Side-chain swaps in a minibinder against Septicolysin

Target, bacterial Septicolysin: MKLAEALNLRADLNKRISQLRMRLLSNAKVQENDVPAEDPEDLITELNQCLIEFEEIIGRINTTNCKTFYNDMSITELLAKRDAMALKASILRDFLVSASEKIDRYSNKEIRILSTVDVRKFQIEVDKISKELRQLDTKLQELNWTTELL

Starting binder, 71 residues: SEIERLAEDFIRQIRRLMERARENPEDPEVMAEIIAELDALFAELMANLAAMTPEEQAEYLREIRELFDRQ

Predicted complex (target, then binder):
Amino acid sequence: MKLAEALNLRADLNKRISQLRMRLLSNAKVQENDVPAEDPEDLITELNQCLIEFEEIIGRINTTNCKTFYNDMSITELLAKRDAMALKASILRDFLVSASEKIDRYSNKEIRILSTVDVRKFQIEVDKISKELRQLDTKLQELNWTTELL
Amino acid sequence: SEIERLAEDFIRQIRRLMERARENPEDPEVMAEIIAELDALFAELMANLAAMTPEEQAEYLREIRELFDRQ
């Protein structure tokens, strides 16, 4: 199966485990002389099977991510890079907000012109990172659909 | 933990640079220096990530995000 299909299966298993947990809790509170709508032993058996499959698919995804490379970086490393770039963009946007507030407080036109140039340098860097993030996300999606699960 | 210490050091340096930017809005040389120091901090971040396991990477980035959002 493709890595993307494995990621979808992991999400489906996680959702099913959550649903089984809720069904088990609902059937654990049975009033006197009532029969549970679903047998708790059957729910536990199904939950255990889902957990076995979940563990297996997580392990295979992690192995595949560590052993699949693009530009000498594993998928695991590319995911960390994406998260770090997103963090950098967030921090630079906060610098832009701080710089913009200083410009608004000064009435001197010369000071405003100089501060506008500095703000533009931050904006250029944010735009550069945002473009690189879009390209990286596109490549990661492409890798998910072209990589066979190991 | 070492991960928490590295995350705290990174955010402390970011916070110092933000304060310096607020105190020197008219100085284009200070802004150029701040951009260069940000690039150096992110290079250090990437070097730290390269030395970490995937679990450590996730913890490190999560701690930095939490500290950054708290201000």

The site was a largely helical surface where the target's hydrophobic L87, I91, F95 and F122 lay among its charged K88, D94, D118, K121 and E125. The binder met it with three helices and the loop after helix 1. All structures and binding outcomes here were computed, and none was measured. Each design was made by swapping binder residues in the template, the best design up to that point.

1. E26Q/D27M removed two loop charges: E26 had rested on target I111, and D27 had grazed target D118. The pair was predicted to leave binding about unchanged and was not kept. Q26 brushed target I111, L114 and D118, and M27 stayed near D118, suggesting that neither acid was essential.

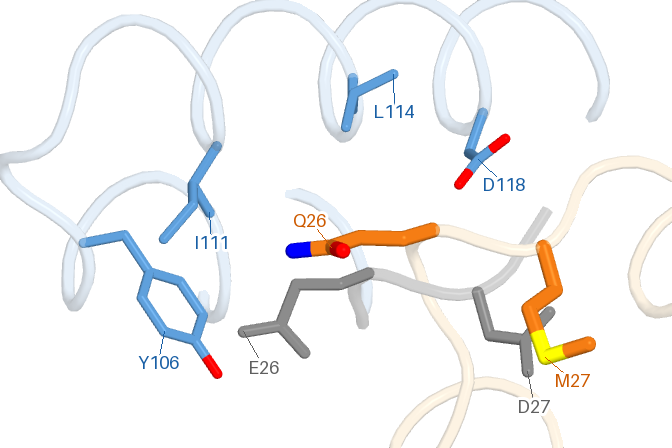
E26Q/D27M near target Y106, I111, L114 and D118, with old side chains gray, new ones orange and target residues blue. Here and below, any dashes link polar atoms that lie close in one sampled model; a bond that most other predictions lack is treated as absent in the text.

2. D27E/R65Q lengthened the acid near target D118 and replaced a helix 3 arginine that hydrogen-bonded to target S90. In the model, this design performed like the template, which stayed. Q65 only skimmed target L87, while binder L61 gained contact with target A80. The hydrogen bond was apparently dispensable, or its loss was offset.

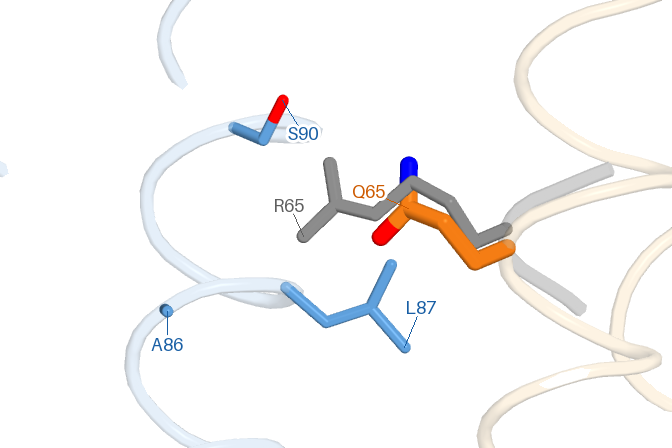
R65Q beside target A86, L87 and S90.

3. P25A/A32D changed a loop proline lying against target K102 and Y106, and a helix 2 alanine with no lasting target contact. Predicted affinity went up, and this design became the template. D32 formed a salt bridge with target K121, while A25 lightly touched target K102, S115 and D118. The new charge pair was a plausible cause, although removing proline could also have relaxed the loop.

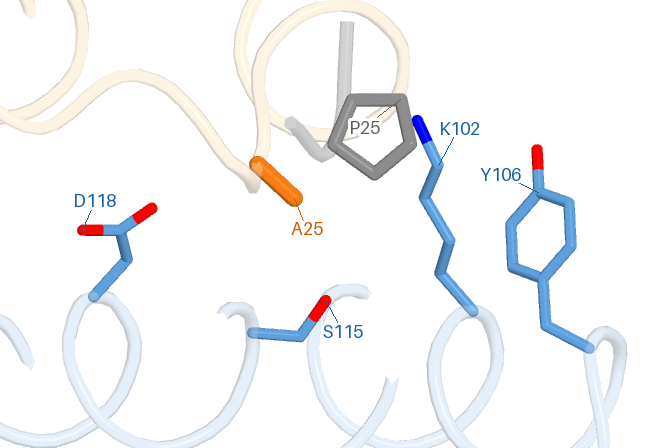
P25A with target K102, Y106, S115 and D118.

4. I14V/E26D shortened I14, which sat against target I91 from helix 1, and E26, which now grazed target K102 and I111. Binding was computed to be on par with the template, and neither swap was kept. V14 still reached target I91, so the lost methyl group probably mattered little. D26 brushed target T116.

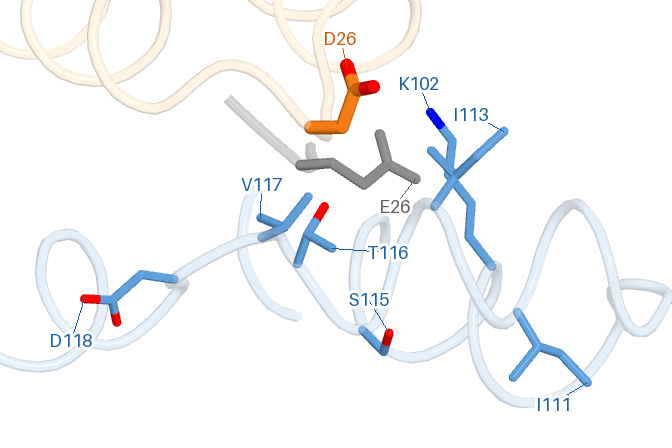
E26D among target K102, I111, T116 and D118.

5. E26D/D27H altered two loop residues with only slight contacts, E26 to target K102 and I111, and D27 to target D118. Predicted affinity stayed about where it was, and the template stood. D26 lay against target Y106 and hydrogen-bonded to it, but exposed hydrogen bonds may gain little over those with water.

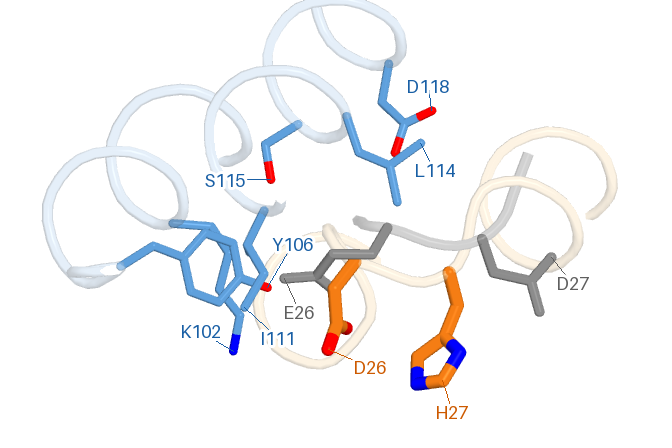
E26D/D27H near target K102, Y106, I111 and D118.

6. F42L/L49M changed helix 2, where F42 pressed against target K88 and I91, and L49 skimmed target A84. The swaps seemed to diminish predicted affinity greatly and were dropped. The binder could no longer be placed reliably on the target. Leucine may have failed to fill the aromatic ring's space, though L49M could have contributed.

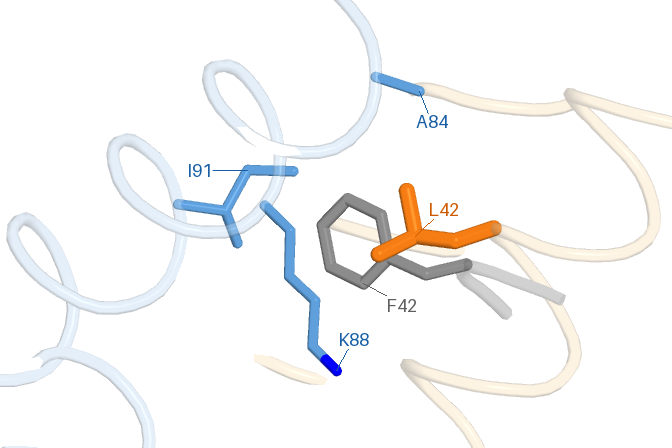
F42L with target A84, K88 and I91.

7. R65T/F68S put small polar residues on helix 3, where R65 now grazed target L87 and F68 covered target S90, I91 and D94. The pair was predicted to weaken binding and was discarded. T65 made no lasting contact, and S68 only brushed target L87. Losing the ring was the likelier cause, since design 2 had tolerated replacing R65.

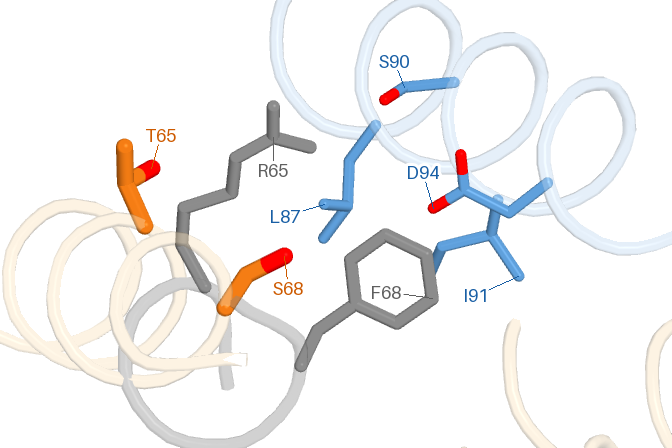
R65T/F68S opposite target L87, S90, I91 and D94.

8. I14V/P28Y trimmed the isoleucine on target I91 and replaced a helix 2 proline that lightly touched target D118. The modelled binder performed like the template, so the swaps were set aside. V14 held its contact, Y28 lay against target V117 and K121, and binder R65 settled on target L87. Binder R22 lost its backbone hydrogen bond to target K102, so gains and losses may have cancelled.

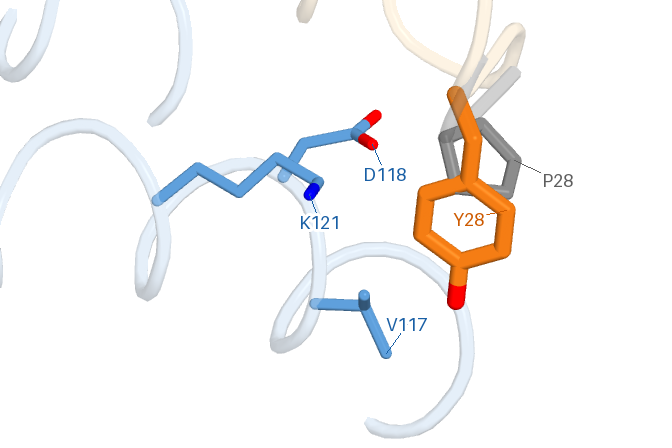
P28Y beside target V117, D118 and K121.

9. F42N/L45E/F68N made three hydrophobic positions polar. F42 had contacted target K88 and I91, L45 had grazed target A84 and L87, and F68 had covered target S90, I91 and D94. Predicted affinity dropped steeply, and the template was retained. No dependable binding arrangement emerged, probably because amides and an acid were poor partners for the target's nonpolar L87 and I91.

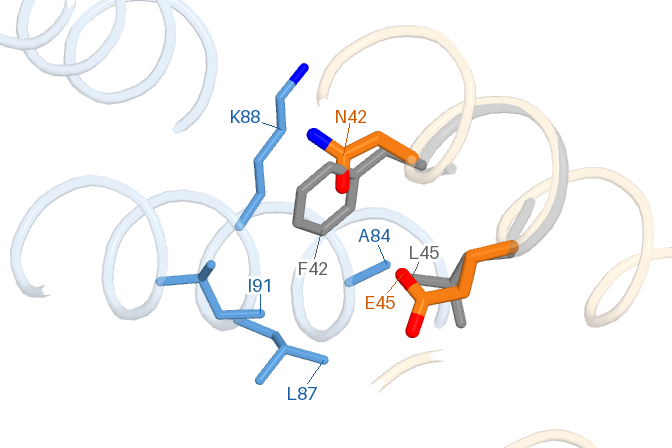
F42N and L45E, with the variant laid onto the template's pose, near target A84, L87, K88 and I91.

10. F10V/L38K shrank a helix 1 ring that rested on target I91 and put a charge in place of a helix 2 leucine on target F95. Binding was expected to be far looser than the template's, and the design was rejected. The model found no convincing placement. A buried lysine or a cavity left by the ring could have disturbed either the interface or the binder's own core.

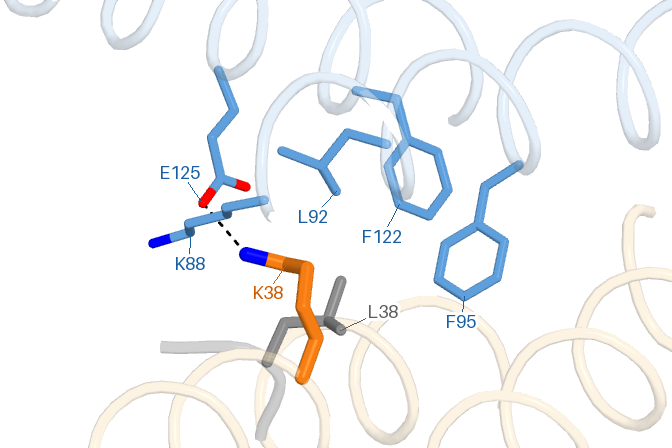
L38K among target K88, L92, F95, F122 and E125.

11. F10M/L17M/E26N replaced the helix 1 residues lying on target I91 and F95, respectively, and the loop acid near target K102 and I111. With these swaps, computed affinity fell sharply, and none was kept. There was no trustworthy pose to explain why. Because position 26 had tolerated other swaps, the flexible methionines were the likelier cause.

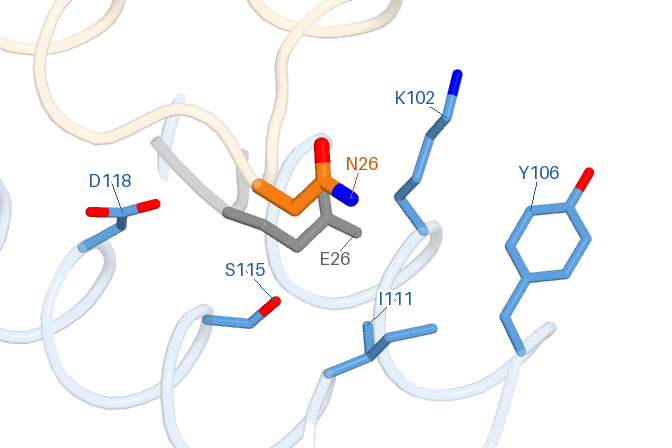
E26N near target K102, Y106, I111 and D118.

12. R22Q/M46F changed R22 on helix 1, which had a backbone hydrogen bond to target K102, and M46 on helix 2, which skimmed target K81 and A84. The pair seemed to enhance predicted affinity and entered the template. Q22 kept the hydrogen bond, and F46 settled on target A84. Binder L38 also gained contact with target F122, and binder F42 with target L92. The ring may have seated helix 2 more snugly, although its effect was not separated from that of R22Q.

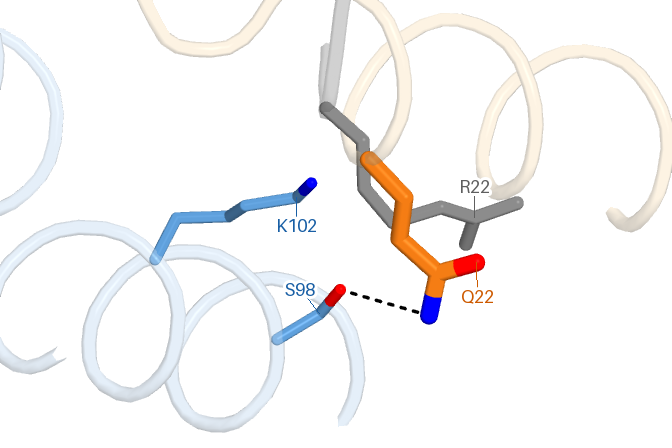
R22Q beside target S98 and K102.

13. F46Y/L49A added a hydroxyl to the ring on target A84 and shortened the leucine grazing that same residue. The swaps were predicted to weaken binding and were left behind. Neither new residue held a target contact, and the contacts that binder L38 and F42 had just gained disappeared. This end of helix 2 appeared to need nonpolar bulk.

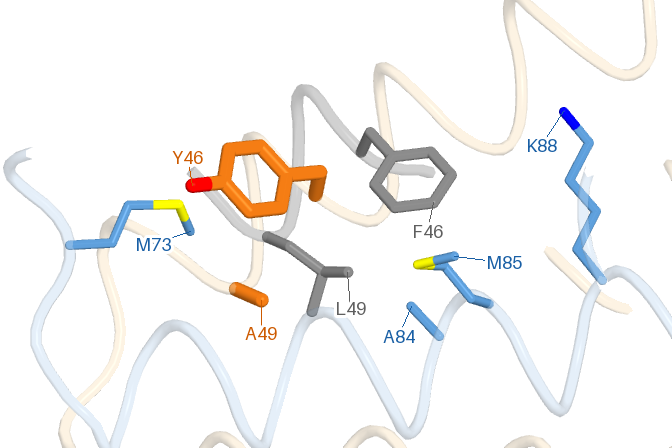
F46Y/L49A with target M73, A84, M85 and K88.

14. L38K/L61G replaced L38, which lay against target F95 and F122, and L61 on helix 3, which lay against target D83 and A84. In the prediction, the binder fell far short of the template, which stayed. As with the earlier L38K design, no reliable pose was found. Lysine probably suited the aromatic patch poorly, but glycine could also have destabilized helix 3.

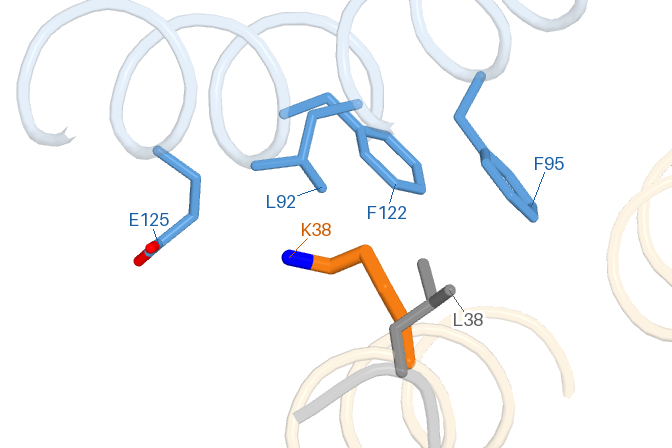
L38K, with the variant laid onto the template's pose, near target L92, F95, F122 and E125.

15. M18L/E26G/Q57R spanned helix 1, the loop and helix 3. M18 had contacted target D94 and F95, E26 now rested on target Y106 and I111, and Q57 lay on target A80. Predicted affinity rose, and all three swaps were carried forward. L18 kept target F95, R57 kept target A80, and G26 made a backbone hydrogen bond to target D118. The binder also shifted: its A21, Q22 and I35 gained target F122, F95 and E125, respectively, while its F10 and I14 left target I91 and its L17 left target F95. Glycine's flexibility may have allowed the new fit, but no swap was tested alone.

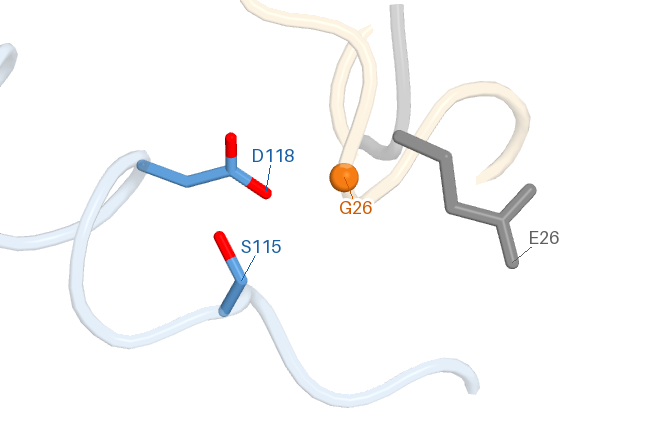
E26G, with the old binder laid onto the new pose, beside target S115 and D118.

16. D27I/P28R/F46L changed two residues that grazed target D118 and K121, respectively, and the ring now nestled against target M73, A80 and K81. Binding was computed to be looser, and the template stood. I27 and R28 made no lasting contact, L46 retained only target K81, and binder I35 lost target F122. The smaller side chain at 46 may have been responsible, as may an arginine placed near target K121.

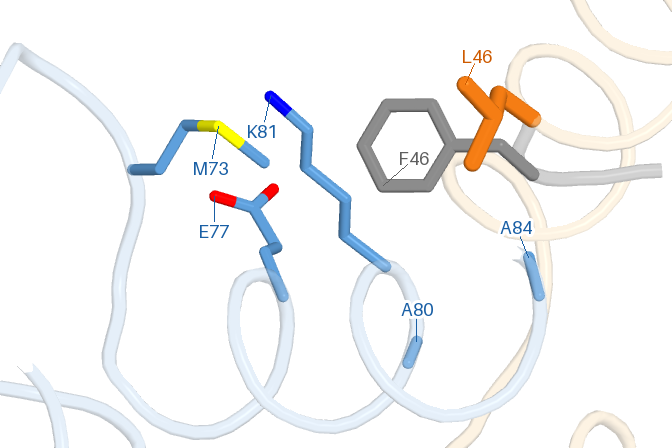
F46L among target M73, E77, A80, K81 and A84.

Design 15 was the best overall. It carried M18L/R22Q/P25A/E26G/A32D/M46F/Q57R and was predicted to bind far better than the starting binder, with a confidently modelled interface.

Final binder: SEIERLAEDFIRQIRRLLERAQENAGDPEVMDEIIAELDALFAELFANLAAMTPEERAEYLREIRELFDRQ

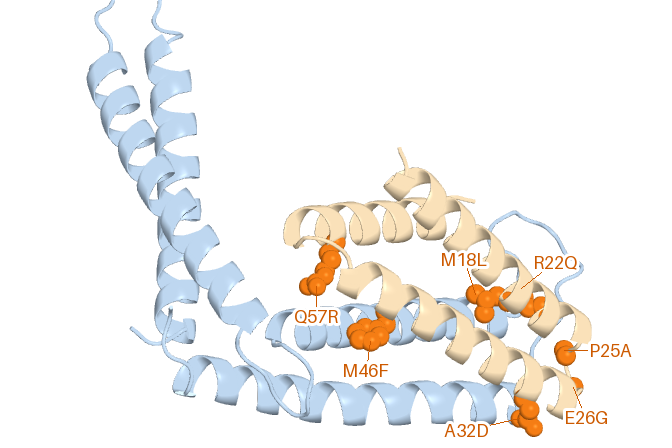
The final complex, with the target pale blue, the binder pale orange and side chains that differ from the start as orange spheres.

The predictions favored a broad nonpolar face along the target's helices. Phenylalanine suited binder position 42 against target L87 and K88, position 46 against target M73, A80 and K81, and position 68 against target I91 and D94. Binder F10, L45, L49, L61 and I64 extended that face, while binder L18, A21, M31 and I35 covered target F95 and F122.

At the rim, the favored design paired binder acids D32 and D39 with target K121 and K88, and placed small loop residues, A25 and G26, by target L114 and D118. Extra contacts around the loop did not always improve predicted binding. The predictions disfavored designs that shrank the phenylalanines or made them polar, put charge at binder 38 or 45, or cut back binder L49 or L61, although each of these swaps was judged only in combination with others.